Shaping a minibinder for a glyoxalase family protein

The target was a glyoxalase/bleomycin resistance protein/dioxygenase from the yeast family Lipomycetaceae. Its binding site was a mostly helical surface, with a nonpolar middle bordered by polar and charged side chains.

Target sequence: MTLFDHYRLYVTDLKTARAFYDPILLLLGYKVTYEAEGTIVYHSNDTSVKDAFVVSTAKEGRVIAPQHISFAAPSVDVVKAFHTTALGLGAKDYGAPGPRPEYAPDYYAAFVTDFDGNNVEFTTHV

Starting minibinder, 94 residues long: GELEKLKDKKEIKKFLEGKKGGKKAELKEEAKKILKELSKKYSLDELIEIAKEVAKDKFPPEDKATINRYIAAFVLAFVLEKETGNYDEYLESQ

A model of the two together, with the target as the first chain:
Amino acid sequence: MTLFDHYRLYVTDLKTARAFYDPILLLLGYKVTYEAEGTIVYHSNDTSVKDAFVVSTAKEGRVIAPQHISFAAPSVDVVKAFHTTALGLGAKDYGAPGPRPEYAPDYYAAFVTDFDGNNVEFTTHV
Amino acid sequence: GELEKLKDKKEIKKFLEGKKGGKKAELKEEAKKILKELSKKYSLDELIEIAKEVAKDKFPPEDKATINRYIAAFVLAFVLEKETGNYDEYLESQ
């Protein structure tokens, strides 16, 4: 059982969001499983895991407040690959891979800013 | 040693430049063999540094954005194959 059944992120442009989220979520074993007008849904490749990450286009004129999302990563290498991949995709650096003892003794994370200003983090506990 | 590391650097360069020809299935299997052999020899940090060395032979060292873009596909492929087994799916989406 996961805490969230699903989470929905509103974005300004779905094509741009896919170009970024498709590769970084594949590092976590999540892929697009459903696509409809203005919405895409990512599910785990492990069919026993039922949660979803959902990306939808915001309606024209709607203000999108920047979000902070931390994705749970299985290892330090996945956190590092996330950061290098995201920077290669054009995201802005917001925190290089490393320990964050100010958060917890075992906290290891990396951060980038996506194209809508969201603070996207991958975190693992070492 | 140094000779083995030079051979591995050349192999990483071929990967980064995409110079292997042939059918998609053939390229997929060759790429997986390369990634698997490298994972036996090097940590991810070591491989990132080798890939950056290859990139700096082509681009100004201060152009970090171009260097990151150049090596990103290799780093993604390595971790997908090593950690997740999802490299096949990544290749199919290209």

All structures and outcomes here came from computational predictions, not laboratory measurements.

At the start, the binder's fourth helix lay across the target's Leu26, Leu27, Val78, Ala81, Thr84 and Thr85. The third helix reached target Asp77 and Lys80, and the fifth met target Leu26, Lys31 and Asn45. Each round applied one or two swaps to the running best and was judged against it.

Round 1 changed the binder's aspartate 45 to glycine and leucine 80 to isoleucine, and predicted binding was reduced. Asp45, in the third helix, had formed a salt bridge with target Lys80, while Leu80, in the fourth, had rested against target Leu26 and Leu27. The variant could not be placed reliably. Losing the charge or reshaping the nonpolar contact could each have been responsible.

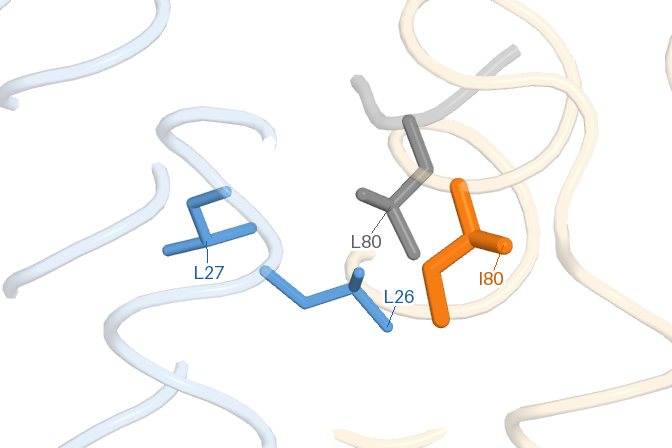
Leucine 80 to isoleucine, with the old side chain in gray, the new one in orange, and target Leu26 and Leu27 in blue. Each close-up shows one of several predicted models, with close polar atoms joined by dashes; a bond that most other predictions lack is treated as absent in the text.

Round 2 swapped leucine 80 to glutamine and glutamate 89 to lysine. Predicted binding was sharply reduced, and no dependable pose emerged. Glutamine brought a polar amide to a position facing the target's leucines. In the fifth helix, Glu89 had paired with target Lys31 and hydrogen-bonded to target Asn45, so lysine may also have turned attraction into repulsion.

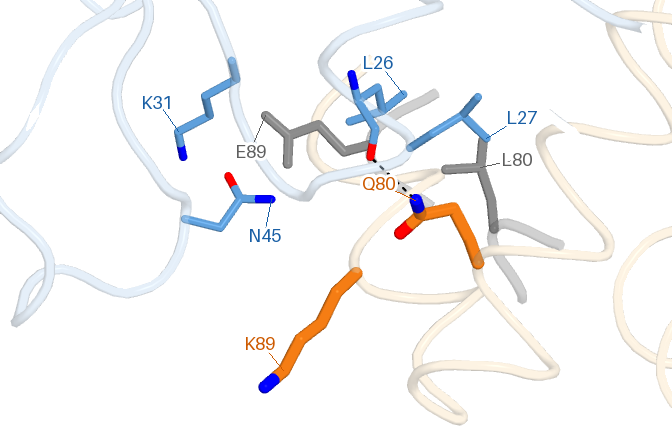
Leucine 80 to glutamine and glutamate 89 to lysine, with target Leu26, Leu27, Lys31 and Asn45.

In round 3, leucine 80 to phenylalanine greatly reduced predicted binding. The bound arrangement was again uncertain, but this lone swap suggested that being nonpolar was not enough beside target Leu26 and Leu27. A rigid ring was probably too bulky for the space leucine had filled.

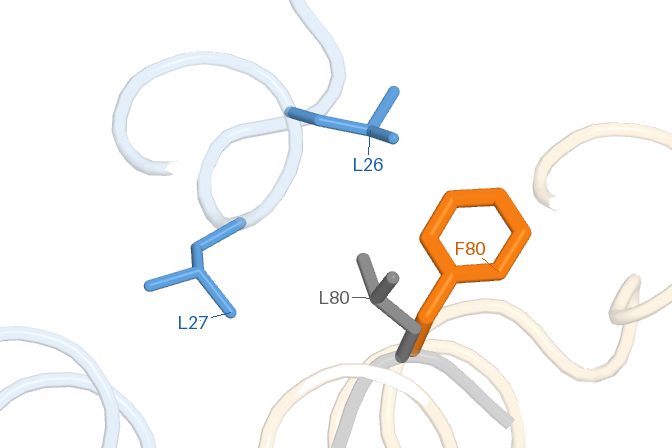
Leucine 80 to phenylalanine beside target Leu26 and Leu27.

Round 4 took isoleucine 71 to histidine, leaving predicted binding much reduced. Ile71 had leaned on target Thr84 from the fourth helix. A polar ring may have disturbed that contact or the binder's own packing, though there was no trustworthy pose to inspect.

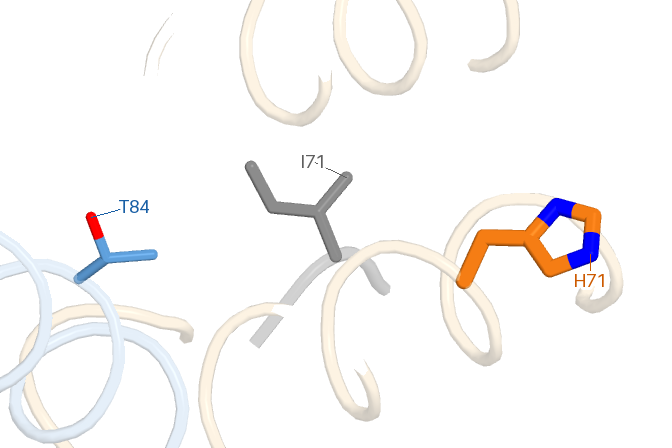
Isoleucine 71 to histidine near target Thr84, with the variant laid onto the earlier design's pose.

Round 5 combined alanine 51 to valine with asparagine 86 to leucine, and predicted binding improved. Position 51, in the third helix, had no steady target contact before or after. In the fifth helix, Asn86 had hydrogen-bonded to the target's Asn45 and the backbone of its Leu26. Leucine gave up those bonds and nestled against target Leu26, Gly29 and Asn45.

Elsewhere, binder Arg69 reached target Gly88, and binder Ala72 replaced Ile71 against target Thr84. Binder Glu89 lost its close packing with target Lys31. Burying a nonpolar side chain may have been worth more than hydrogen bonds that water could also supply, but Val51 could have helped the fold. Both swaps entered the running best.

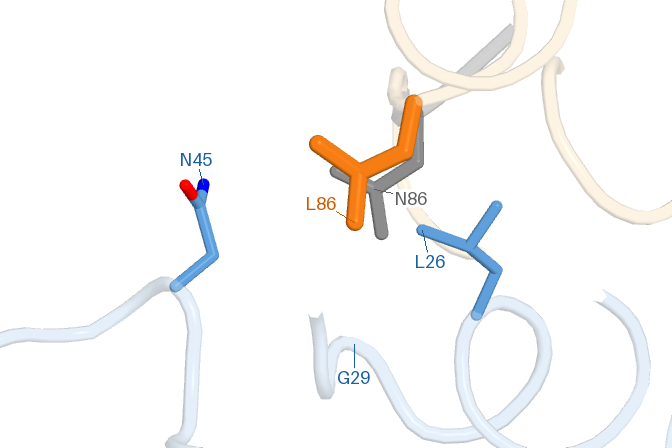
Asparagine 86 to leucine with target Leu26, Gly29 and Asn45.

Round 6 changed valine 75 to alanine and strongly reduced predicted binding. From the fourth helix, valine had touched target Ala81 and Thr84, whereas alanine reached only Thr84. The smaller side chain probably left a gap over Ala81, and a new contact between binder Val79 and target Asp77 did not compensate.

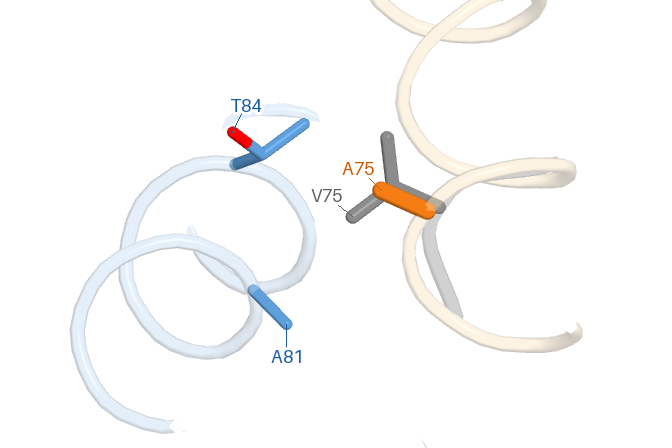
Valine 75 to alanine opposite target Ala81 and Thr84.

With glycine 18 to leucine in round 7, predicted binding was improved. Neither residue made steady contact with the target from this spot in the first helix. Binder Glu89 regained its packing against target Lys31, while binder Leu44 lost touch with target Lys80. These shifts did not clearly explain the gain, though leucine favors helices more than glycine does and may have steadied the fold. Leu18 was carried forward.

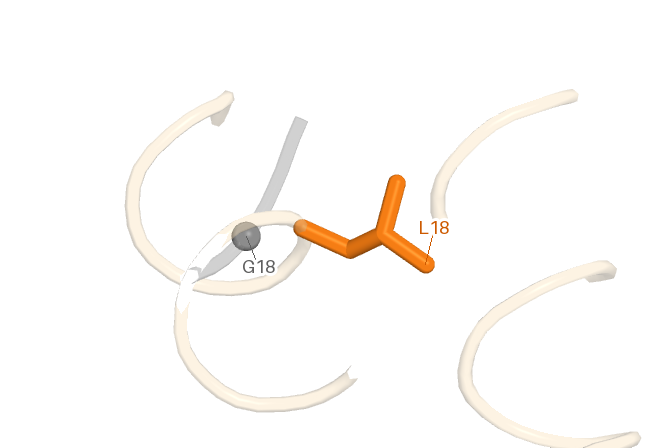
Glycine 18 to leucine, with no target residue near enough to draw.

Round 8, glutamate 83 to phenylalanine, reduced predicted binding. Glu83, in the fourth helix, had hydrogen-bonded to target Ser75 and touched target Val78, despite the like charge of target Asp77 nearby. Phenylalanine met only Asp77. Packing of binder Val79 on target Val78 and binder Glu89 on target Lys31 also disappeared. Relieving the repulsion apparently did not repay these losses.

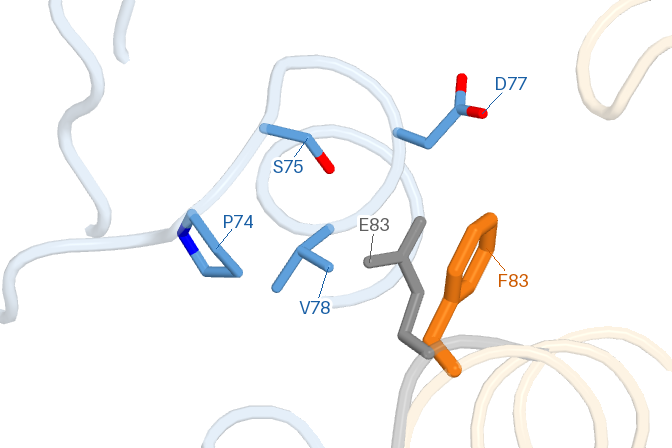
Glutamate 83 to phenylalanine with target Pro74, Ser75, Asp77 and Val78.

Round 9 paired valine 75 to alanine with tyrosine 90 to tryptophan. Predicted binding was reduced. Ala75 again fell short of target Ala81. In the fifth helix, tryptophan kept tyrosine's contact with target Leu26 and added target Pro23, while binder Glu89 stopped packing against target Lys31. Given round 6, alanine was the likelier cause.

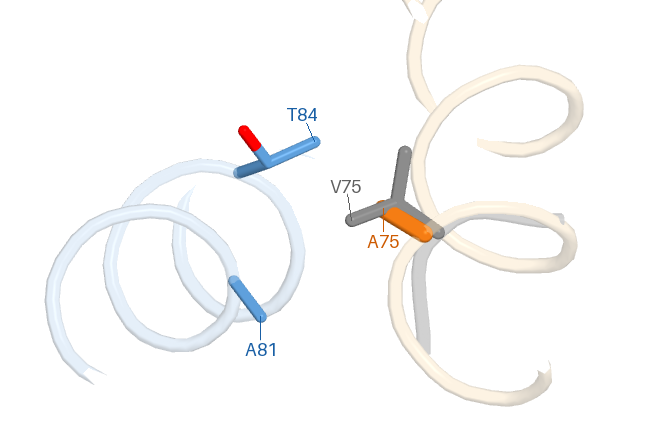
Valine 75 to alanine beside target Ala81 and Thr84.

Asparagine 68 to leucine and valine 79 to isoleucine together reduced predicted binding in round 10. Both sat in the fourth helix. Leu68 settled against target Leu87 and Gly88, which asparagine had only grazed. Ile79 kept target Leu27 and Ala81 but lost Val78, and binder Glu83 lost its hydrogen bond to target Ser75. Extra bulk at 79 may have nudged the helix, although neither swap was tested alone.

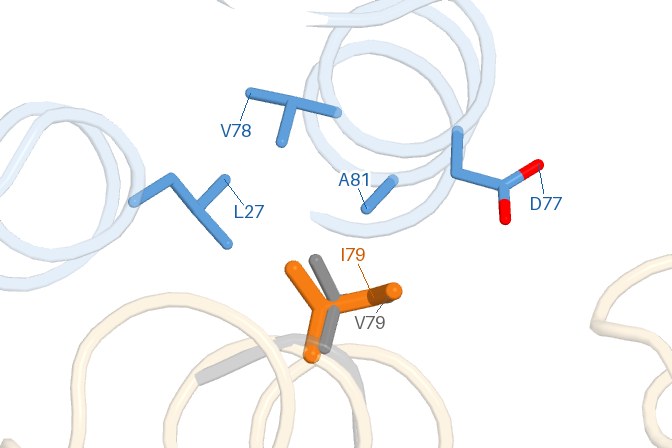
Valine 79 to isoleucine among target Leu27, Asp77, Val78 and Ala81.

Round 11 turned leucine 76 to aspartate, and predicted binding was severely reduced. Leu76 had extended from the fourth helix onto target Leu27 and Thr85. The variant had no reliable placement, plausibly because burying a charge against that surface would strip away its water without offering an opposite charge.

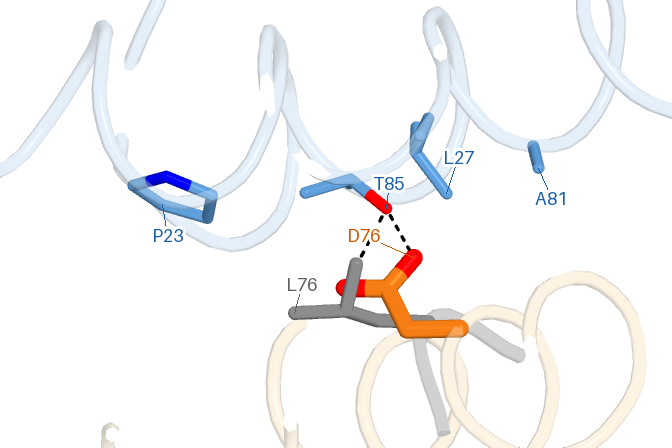
Leucine 76 to aspartate with target Pro23, Leu27, Ala81 and Thr85.

Round 12 brought lysine 82 to histidine and glutamate 89 to tryptophan, with predicted binding essentially unchanged. In the fourth helix, His82 gave up lysine's salt bridge to target Asp77. Trp89 exchanged the bridge to target Lys31 for packing against that residue and target Leu26. Binder Val79 also lost target Val78, and binder Glu83 its bond to target Ser75. The broad ring may have offset these losses. Neither swap was kept.

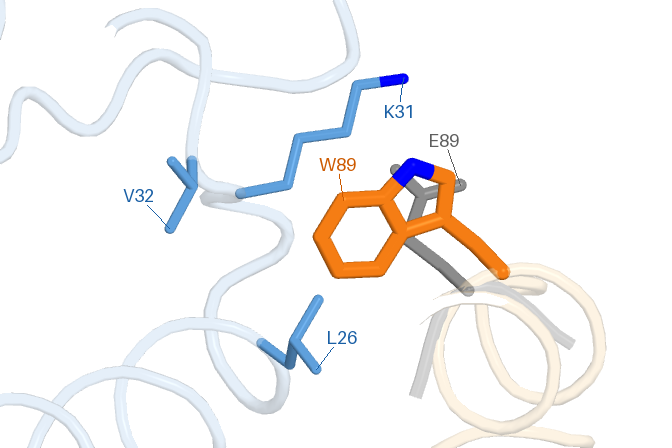
Glutamate 89 to tryptophan near target Leu26, Lys31 and Val32.

In round 13, leucine 76 to methionine and glutamate 89 to lysine greatly reduced predicted binding. Methionine retained target Leu27 and Thr85 and added Pro23, and binder Leu44 regained target Lys80. Lys89, however, had no steady partner where glutamate had paired with target Lys31. Charge reversal was a plausible cause, as in round 2, but both rounds also replaced an interface leucine.

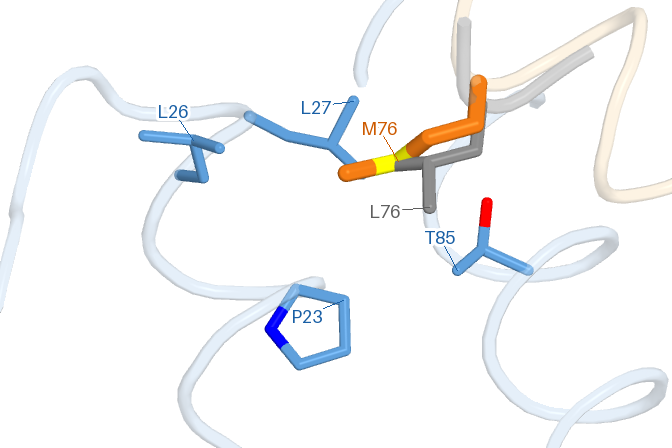
Leucine 76 to methionine with target Pro23, Leu26, Leu27 and Thr85.

Round 14 changed asparagine 68 to valine and alanine 72 to histidine. The pair sharply reduced predicted binding. Val68 lost asparagine's faint contact with target Leu87 and Gly88, while His72 pressed against target Thr84, Thr85 and Gly88, which alanine had merely brushed. The ring may have crowded a place where the helices needed to lie close.

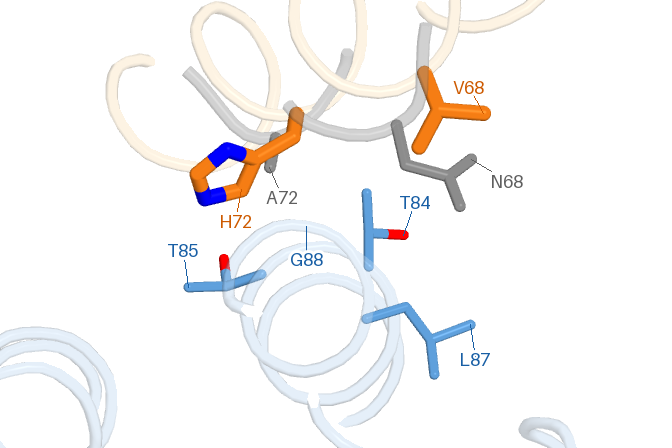
Alanine 72 to histidine and asparagine 68 to valine, with target Thr84, Thr85, Leu87 and Gly88.

After valine 75 to isoleucine and leucine 76 to isoleucine in round 15, predicted binding was reduced. Both positions kept their partners, and Ile76 added target Pro23. Farther along, binder Val79 and Glu89 lost their packing on target Val78 and Lys31 respectively, and binder Glu83 its bond to target Ser75. Even these similar side chains seemed to alter how the binder sat.

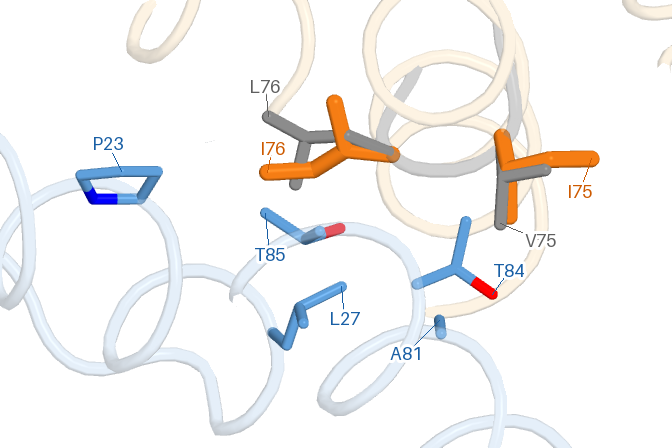
Valine 75 and leucine 76 each changed to isoleucine, with target Pro23, Leu27, Ala81, Thr84 and Thr85.

Round 16 swapped aspartate 45 to proline, and predicted binding was heavily reduced. The salt bridge to target Lys80 vanished, leaving proline just skimming that residue and target Asp77. Binder Ala72 gained target Gly88, but binder Val79 and Glu83 both left target Val78, and the bond to target Ser75 broke. Proline lacks a charge and constrains the backbone, and either could have mattered.

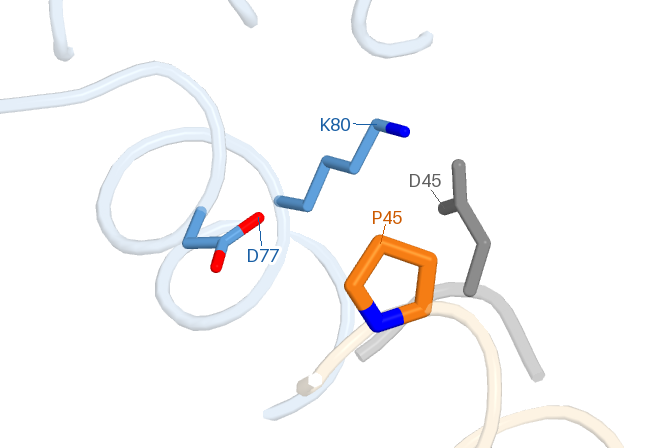
Aspartate 45 to proline near target Asp77 and Lys80.

Round 17 joined alanine 72 to glutamine with glutamate 83 to tyrosine, which strongly reduced predicted binding. Gln72 lay against target Thr84. Tyr83 touched target Ser75, Asp77 and Val78, and hydrogen-bonded to Asp77 instead of Ser75. The binder's own Thr84 met target Gly29, while its Glu89 lost packing on target Lys31. The contacts alone did not explain so large a drop, though crowding by either bigger residue was possible.

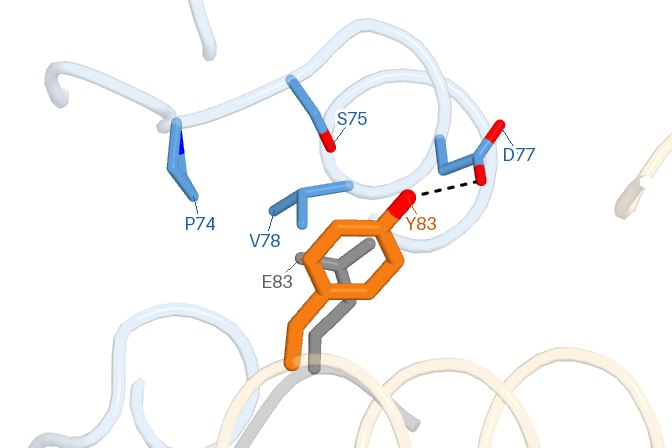
Glutamate 83 to tyrosine with target Pro74, Ser75, Asp77 and Val78.

Round 18 changed the binder's leucine 27 to lysine and tyrosine 90 to tryptophan. Predicted binding improved, and both swaps were kept. Position 27, in the second helix, made no steady target contact either way, and Trp90 rested on target Leu26 as tyrosine had. The larger ring may have covered that leucine better, or lysine may have suited the binder's surface, but their effects could not be separated.

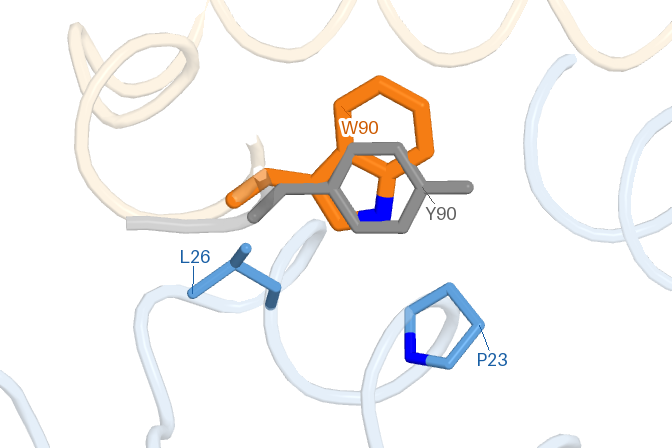
Tyrosine 90 to tryptophan beside target Pro23 and Leu26.

That design was the best overall, with predicted binding greatly improved over the start. It carried glycine 18 to leucine, leucine 27 to lysine, alanine 51 to valine, asparagine 86 to leucine and tyrosine 90 to tryptophan.

Final sequence: GELEKLKDKKEIKKFLELKKGGKKAEKKEEAKKILKELSKKYSLDELIEIVKEVAKDKFPPEDKATINRYIAAFVLAFVLEKETGLYDEWLESQ

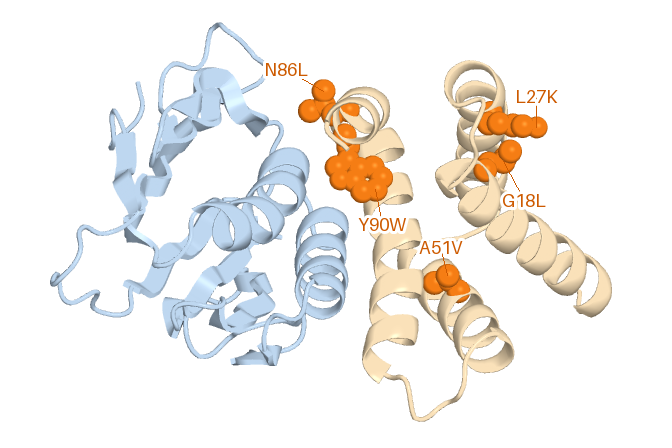
The whole final complex, with the target pale blue, the binder pale orange, and side chains that differ from the start as orange spheres.

For this target, the predictions favored a closely fitted aliphatic face on the binder's fourth helix. Val75, Leu76, Val79 and Leu80 covered the target's Pro23, Leu26, Leu27, Val78, Ala81, Thr84 and Thr85, with the binder's small Ala72 alongside. Nonpolar Leu86 and aromatic Trp90 added cover around target Leu26, though each arrived with another swap. Away from the interface, leucine was preferred to glycine at binder position 18.

Around the rim, the favored design matched binder Asp45, Lys82 and Glu89 to target Lys80, Asp77 and Lys31, although the latter two bridges could be given up when tryptophan occupied 89. At binder position 83, glutamate fared better than the variants bearing aromatic rings. The predictions argued most directly against histidine at 71, alanine at 75, aspartate at 76, phenylalanine at 80 or 83, and proline at 45. Less certainly, paired swaps also counted against bulky residues at 72 and lysine at 89.